Designing an antibody Fv against a Holdemania glycosyltransferase

Our target is a glycosyltransferase family 2 protein from Holdemania.

Target sequence: MKTLVIIPAYNESSNIVNVINNLDNYYNNYDYIVINDCSTDNTESILNVNNIRHITLPVNLGLAGAVQTGYKYAWENGYECAIQFDGDGQHEAIFISTMIKEIEKGADIVQWH

Starting Fv, with VH and VL each numbered sequentially: VH: QVQLVQSGAEVKKPGSSVKVSCKASGGTFRTSLFSWVRQAPGQGLEWMGWISLFFDDTNYAQKFQGRVIITADESSNTAYMELNSLKSEDTAVYYCAKSGNLLVGNIFLFNPRGLGIWGQGTMVTVSS VL: DIVLTQTPLSLPVSLGDQASISCRSSQSVLNSNGYNYLHWYLQKPGQSPKLLIYKVSNRYSGVPDRFSGSGSGTDFTLKISRVEAEDLGVYFCSQMTTGYLITFGAGTKLELK

Folding the sequences together gives this model.
């Protein structure tokens, strides 16, 4: 299942590299993208210097708008699944692969809707 | 259960336009992909285009580009197809059909499953 | 546009026969995500089409297990292990490209001898 992990970011210059490193610590069967929500700190510079895949919004849309942008990117690029991932580092990246496997098994659950 | 109910049959003159409605009940409306497919008498199926309200996006088959307008109204749960500059070759049954994209919590599932739910069809006859 | 060629256009059978319908595409229908978005529909006389098989081999909800799909790339097959009266009608293959463009085959009429 082609899956995109969406990482909304607003003023995350001190944290975003750690979030990406946490995702990269595990064998990945998904892509990821940062949605930089018109940050006013060094977030974009840090994304560029570290070659982190991202889109920078021209205006601040807030969390919902940044997440929506990520879903639209996934739609336009042929993904089957898009997952919002919290950028605060509290969520365990190890569970993303498990979640994708349960969604693939839950193809039956999607039929229920 | 999900149902799609279309507007009634229409008889049109060449050069005029037709607008067919497709009202959805049950299921999700905003996240669904709504397609229009037509079938001339005794012929096969021909995809015309789709609309997504969630992504504010439309796509049309090249054959209909410039003549077809597909819209949707979330307040009435209704999708529409308008075909302009009608010709006798446009005589067909017009179907609406939907696929269910699904948003559950932080997960968006895009529909890879084709057209699962179909309306009953609307006959449009174009004759002079 | 991708052209889907169905053979045969008419398939006369006796009840209880095995039936096999071919769909060949002018180009590979393999999407960049590794899936063939090739679907099968049945249209009974006076009815709307109904989805039978999606993504080559997955039966849609309520479809009996006597229906099976196979193939990859450009060559696809729908099989009915034992034809029943309710299976009579016109079968269409369909594909969806990465851009979500949809095309249909011309149809195969399954009818009694």
């Amino acid at each position: 299942m082609k899956t995109l992990v969406i990482i909304p970011a607003y003023n995350e210059s001190s944290n975003i590299v750690n979030v990406i490193n946490n995702l990269d610590n595990y064998y990945n069967n998904y892509d990821y993208i940062v949605i930089n929500d018109c940050s006013t700190d060094n977030t974009e510079s840090i994304l560029n210097v570290n070659n982190i895949r991202h889109i920078t919004l021209p205006v601040n849309l807030g969390l919902a708008g940044a997440v929506q942008t990520g879903y639209k990117y996934a739609w336009e690029n042929g993904y089957e699944c898009a997952i919002q991932f919290d950028g605060d580092g509290q969520h365990e990246a190890i569970f993303i692969s498990t979640m994708i496997k349960e969604i693939e098994k839950g193809a039956d659950i999607v039929q229920w809707h | 259960q999900v149902q799609l109910v279309q507007s009634g049959a229409e008889v049109k003159k060449p050069g005029s336009s037709v607008k067919v409605s497709c009202k959805a009940s049950g299921g999700t409306f905003r996240t669904s992909l709504f397609s229009w497919v037509r079938q001339a008498p005794g012929q096969g199926l021909e995809w015309m285009g789709w609309i997504s309200l969630f992504f504010d996006d439309t796509n049309y088959a090249q054959k209909f580009q410039g003549r077809v307008i597909i819209t949707a109204d979330e307040s009435s749960n209704t999708a529409y197809m308008e075909l302009n500059s009608l010709k006798s070759e446009d005589t067909a049954v017009y179907y609406c059909a939907k696929s269910g994209n699904l948003l559950v919590g932080n997960i968006f599932l895009f529909n890879p499953r084709g057209l699962g739910i179909w309306g009953q069809g609307t006959m449009v006859t174009v004759s002079s | 546009d991708i052209v889907l060629t169905q053979t045969p256009l008419s398939l006369p059978v006796s009840l209880g026969d095995q039936a096999s319908i071919s769909c060949r595409s002018s180009q590979s229908v393999l999407n960049s995500n590794g899936y063939n978005y090739l679907h099968w529909y049945l249209q009974k006389p006076g009815q709307s089409p109904k989805l039978l098989i999606y993504k080559v081999s997955n039966r849609y909800s309520g479809v009996p297990d006597r229906f099976s799909g196979s193939g990859s790339g450009t060559d696809f097959t729908l099989k009915i292990s034992r034809v029943e009266a309710e299976d009579l009608g016109v079968y269409f293959c369909s594909q969806m490209t990465t851009g979500y463009l949809i095309t249909f085959g011309a149809g195969t009429k399954l009818e009694l001898k």

Every structure and outcome here comes from computation, and none from measurement.

1. We begin with VH isoleucine 107 to valine, in CDR-H3, where the isoleucine rests against target Ile103. The calculation favors this mutant, and it becomes our incumbent, the design to beat. Valine keeps that contact and adds target Ile83, so the shorter branched side chain may fit this hydrophobic patch more neatly.

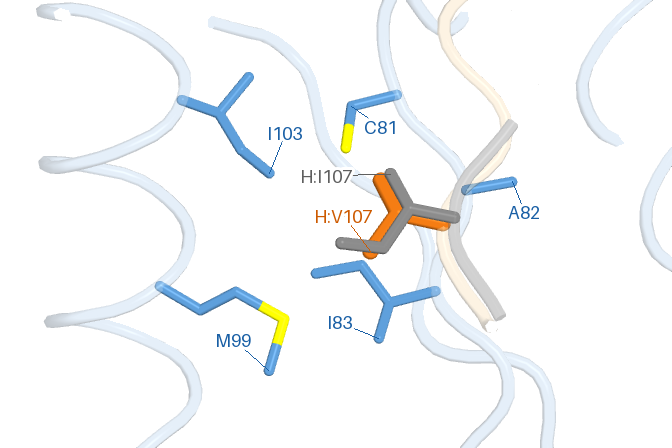
VH isoleucine 107 to valine near target Ile83, Met99 and Ile103, with the old side chain gray, the new one orange and the target blue. Throughout, dashed lines are the polar contacts of just the one model drawn; the description keeps to bonds found in a majority of the models.

2. Next come VH glycine 27 to alanine and VH phenylalanine 108 to leucine. The glycine has no lasting contact, while the phenylalanine touches target Tyr71 and pairs its backbone with target Ala82. The mutant is strongly disfavored. Alanine gains nothing and leucine keeps both interactions, so the contacts leave the loss unexplained.

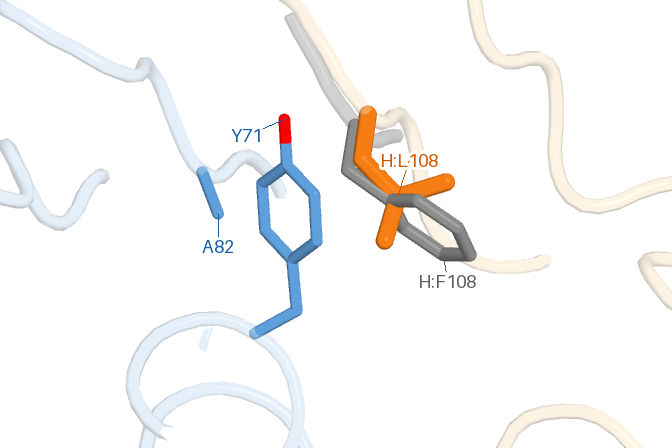
VH phenylalanine 108 to leucine, beside target Tyr71 and Ala82.

3. Now take VL tyrosine 100 to glutamate. This CDR-L3 tyrosine lies against target Trp75 and hydrogen-bonds to its backbone. The mutation is predicted to diminish binding. Glutamate finds no stable partner, probably because a carboxylate is a poor substitute for a ring against tryptophan.

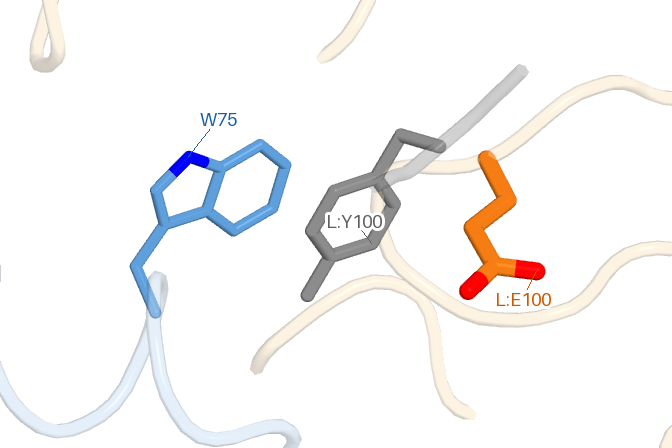
VL tyrosine 100 to glutamate, beside target Trp75.

4. VH glycine 116 to histidine and VL tyrosine 60 to phenylalanine alter two residues with no consistent hold on the target. Predicted binding hardly moves, and the incumbent stays. Histidine hydrogen-bonds to the backbone of target Gln111 and phenylalanine leans on the same residue, but these additions near the target's chain end seem to be worth little.

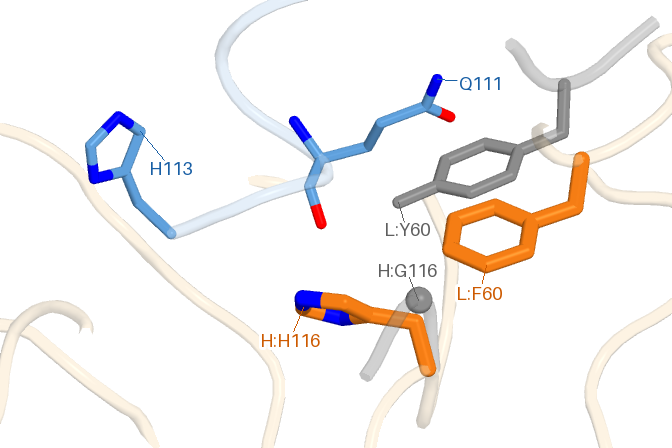
VH glycine 116 to histidine and VL tyrosine 60 to phenylalanine, with target Gln111 and His113.

5. In CDR-H2, we have VH tryptophan 50 to tyrosine and VH phenylalanine 54 to leucine. The tryptophan meets target Trp75, and the phenylalanine spans target Gln68 and Tyr71. The calculation disfavors the pair. Tyrosine still reaches Trp75, but leucine holds only Gln68. Less aromatic cover on this helix is a plausible cause, though either mutation could be responsible.

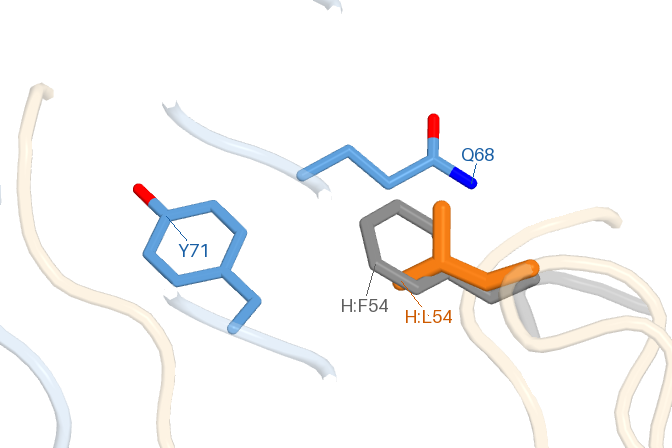
VH phenylalanine 54 to leucine, with target Gln68 and Tyr71.

6. Here is VL tyrosine 60 to phenylalanine alone, at a CDR-L2 position with no regular contact. The calculation is essentially indifferent, so we keep the incumbent. The new ring only grazes target Gln111, and VH Phe55 loses its backbone hydrogen bond to target Lys72.

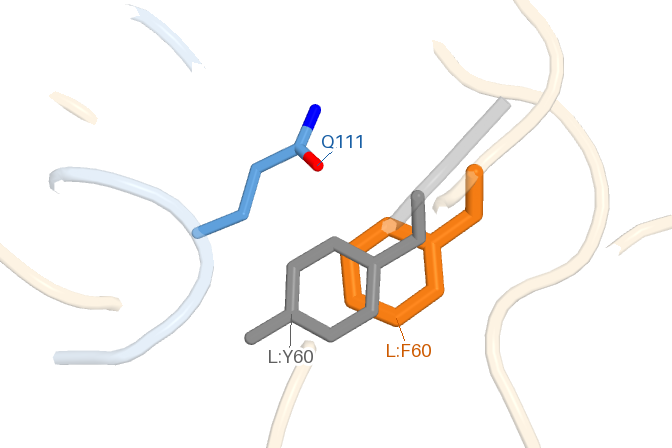
VL tyrosine 60 to phenylalanine, near target Gln111.

7. This mutant combines VH phenylalanine 54 to tyrosine with VL glycine 99 to leucine. The phenylalanine covers target Gln68 and Tyr71, while the glycine has no steady partner. Together they are predicted to boost binding, and both enter the incumbent. Tyrosine preserves the ring's contacts, leucine reaches target Trp75, and the pose shifts, bringing VH Val104 onto target Ile109 and taking VH Leu33 off Trp75. New hydrophobic contact may help, but we cannot divide the credit.

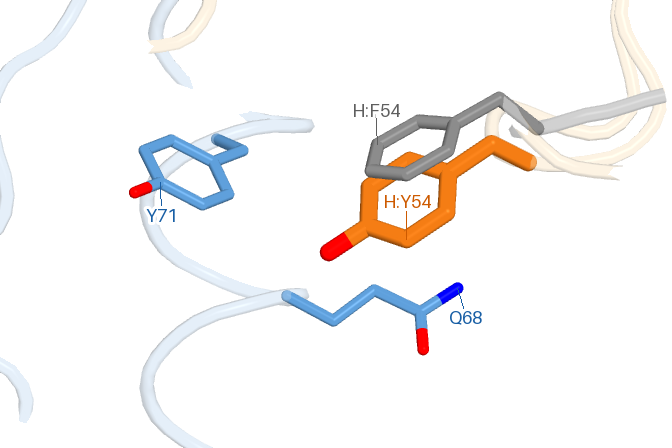
VH phenylalanine 54 to tyrosine, with target Gln68 and Tyr71.

8. Consider VH arginine 30 to threonine with VH aspartate 56 to asparagine. The arginine hydrogen-bonds to target Gln68, and the aspartate makes no persistent contact. The prediction is about level, and neither mutation is kept. Neither new residue engages the target, which suggests that the arginine's bond is dispensable.

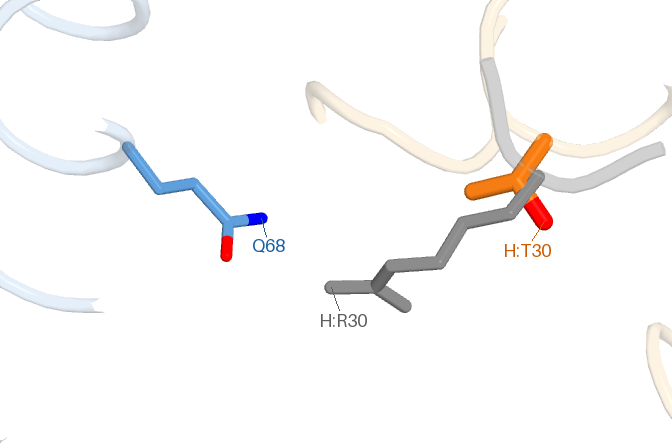
VH arginine 30 to threonine, near target Gln68.

9. We now pair VH proline 112 to arginine with VL tyrosine 60 to phenylalanine. Neither old residue reliably touches the target. This mutant is favored by the calculation and becomes the incumbent. In a shifted pose, arginine hydrogen-bonds to the backbone of target Ala74, Trp75 and Tyr79, while phenylalanine settles against target Gln111. The end of a helix exposes carbonyl oxygens, which suit a positively charged donor. Since the VL mutation alone is neutral in mutant 6, arginine is the likelier source of the gain.

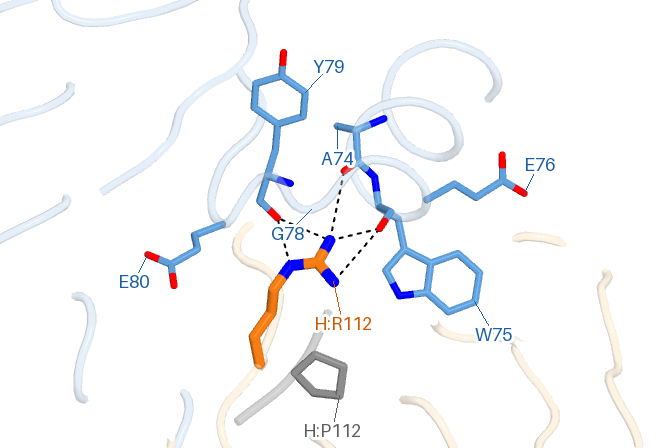
VH proline 112 to arginine near target Ala74, Trp75, Gly78 and Tyr79, with the old binder laid onto the new pose.

10. Next are VH glycine 100 to threonine and VL leucine 99 to alanine. The glycine brushes target Val110 and His113, and the leucine sits on target Trp75. Computed binding is much the same, so the incumbent stands. Threonine bonds to the backbone of His113 as VH Lys98 lets go of it, perhaps an even trade. Alanine still touches Trp75, so leucine's bulk may be unnecessary.

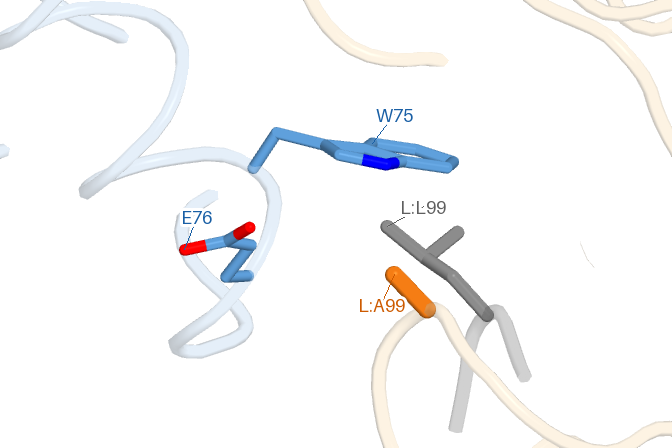
VL leucine 99 to alanine, with target Trp75 and Glu76.

11. VH serine 52 to leucine comes with VH phenylalanine 108 to leucine. The serine contacts target Trp75, and the phenylalanine target Tyr71 and Ala82. The calculation sees little difference, and neither is carried forward. Both leucines retain those contacts, while several neighbors rearrange theirs. Compare mutant 2: leucine at VH 108 can be tolerated, apparently depending on the sequence around it.

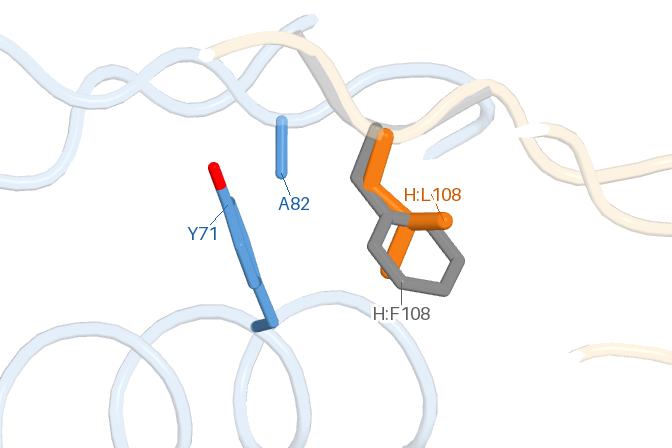
VH phenylalanine 108 to leucine, next to target Tyr71 and Ala82.

12. Now we try VH asparagine 106 to glutamine and VL leucine 99 to methionine. The asparagine hydrogen-bonds to target Tyr71 and Gln84, and the leucine touches target Trp75. The result is a predicted near tie, leaving the incumbent in place. Glutamine keeps the main-chain bonds, but its side chain bonds to target Asp86 instead of Gln84, and methionine stays on Trp75. Both look like exchanges of equivalent chemistry.

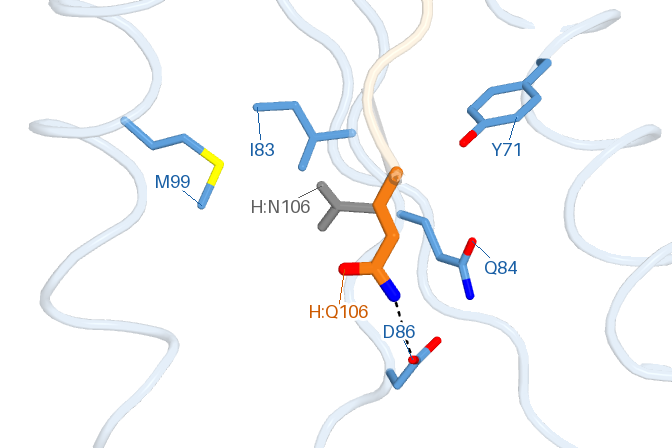
VH asparagine 106 to glutamine, with target Tyr71, Gln84 and Asp86.

13. Take VH phenylalanine 108 to leucine with VH arginine 112 to proline. The phenylalanine meets target Tyr71 and Ala82, and the arginine bonds to the backbone around target Trp75. Predicted binding falls sharply. Leucine keeps its position's contacts, but proline, which cannot donate hydrogen bonds, makes none. Given mutant 11, losing arginine is the likelier cause, although leucine may contribute.

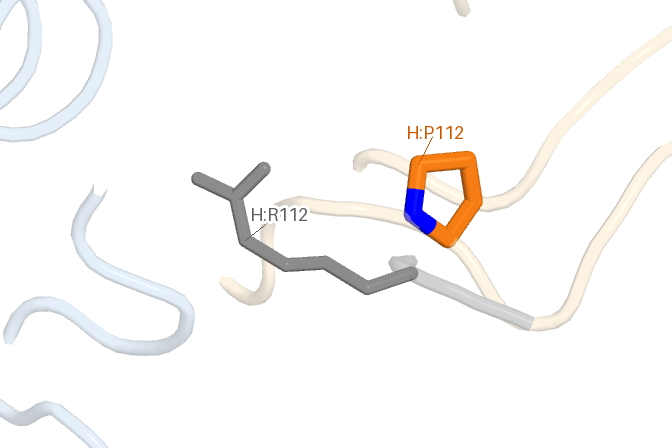
VH arginine 112 to proline, with the old binder laid onto the new pose and no target residue near enough to draw.

14. This mutant carries VH phenylalanine 108 to tryptophan and VL tyrosine 54 to arginine. The phenylalanine engages target Tyr71 and Ala82, while the tyrosine, a framework residue, skims target Asp108 and Gln111. The calculation heavily disfavors it. Tryptophan keeps the contacts and arginine gains a salt bridge to target Asp108, yet the pose moves and VH Lys98 and Leu102 leave target His113. The larger ring may crowd the site, but neither mutation is tested alone.

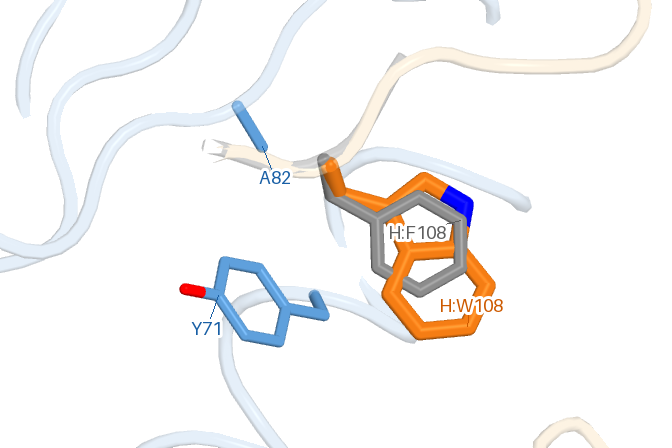
VH phenylalanine 108 to tryptophan, with target Tyr71 and Ala82.

15. Within CDR-H3, we have VH leucine 102 to isoleucine and VH asparagine 111 to serine. The leucine touches target His113, and the asparagine lies against target Val110 and bonds to its backbone. These mutations are predicted to diminish binding. Isoleucine moves to Val110, serine scarcely reaches target Gln111, and VH Arg112 loses its packing against target Trp75. Serine may be too short for the original hydrogen bond, though isoleucine could also unsettle the loop.

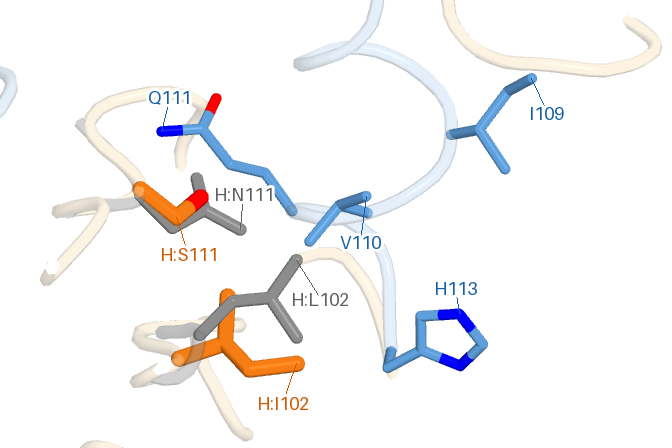
VH leucine 102 to isoleucine and VH asparagine 111 to serine, with target Ile109, Val110, Gln111 and His113.

16. Here we combine VH phenylalanine 55 to aspartate with VH phenylalanine 110 to leucine. The first ring covers target Tyr71, Lys72 and Trp75. The second lies among target Ala74, Trp75, Glu80, Cys81 and Ala82, with its backbone paired to Glu80. The mutant is strongly disfavored, and the calculation cannot place it reliably, so we have no new contacts to read. Shrinking one ring to an aliphatic chain and replacing the other with a charge probably disrupts the hydrophobic center.

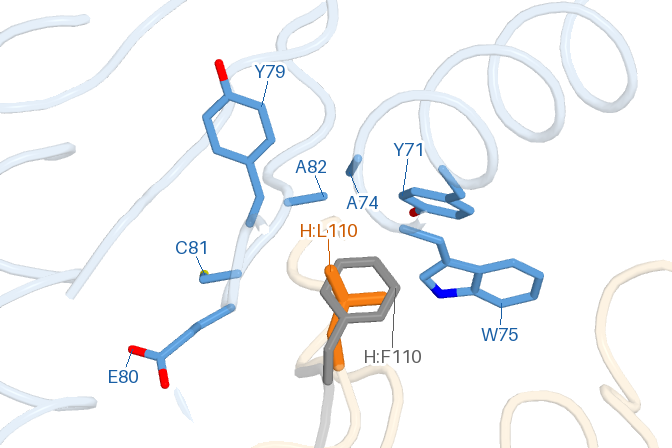
VH phenylalanine 110 to leucine, with target Ala74, Trp75, Glu80, Cys81 and Ala82.

The best design overall is mutant 9, carrying VH Tyr54, Val107 and Arg112 with VL Phe60 and Leu99. It is predicted to bind far better than the starting Fv, and its interface is modelled with confidence.

Final sequence: VH: QVQLVQSGAEVKKPGSSVKVSCKASGGTFRTSLFSWVRQAPGQGLEWMGWISLYFDDTNYAQKFQGRVIITADESSNTAYMELNSLKSEDTAVYYCAKSGNLLVGNVFLFNRRGLGIWGQGTMVTVSS VL: DIVLTQTPLSLPVSLGDQASISCRSSQSVLNSNGYNYLHWYLQKPGQSPKLLIYKVSNRFSGVPDRFSGSGSGTDFTLKISRVEAEDLGVYFCSQMTTLYLITFGAGTKLELK

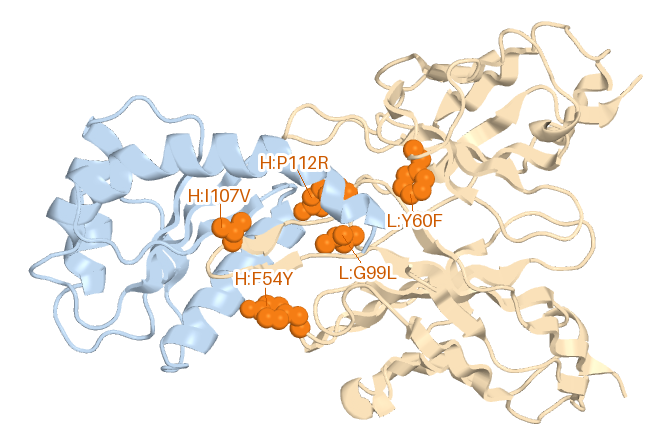
The final complex, with the target pale blue, the binder pale orange and the side chains that differ from the start as orange spheres.

So what does this target want? The predictions favor a CDR-H3 that runs alongside the target like an extra strand, with VH 106, 108 and 110 pairing their backbones with target Gln84, Ala82 and Glu80. Either asparagine or glutamine serves at VH 106, a compact valine is preferred at VH 107, and phenylalanine is the best-supported choice at VH 108 and 110. At VH 112, they favor arginine, which donates hydrogen bonds where the target's helix ends.

Along that helix, from Gln68 to Trp75, the favored designs keep aromatic side chains at VH 50, 54 and 55 and VL 100. They also have a nonpolar residue at VL 99, where size seems to matter little, and retain the salt bridge from VL Lys55 to target Glu80.

The predictions argue against glutamate at VL 100. With less certainty, since these mutations come in pairs, they also argue against aspartate at VH 55, leucine at VH 54 or 110, tryptophan at VH 108, serine at VH 111 and proline at VH 112. Simply adding contacts to target Gln111 or His113 brings no clear predicted gain.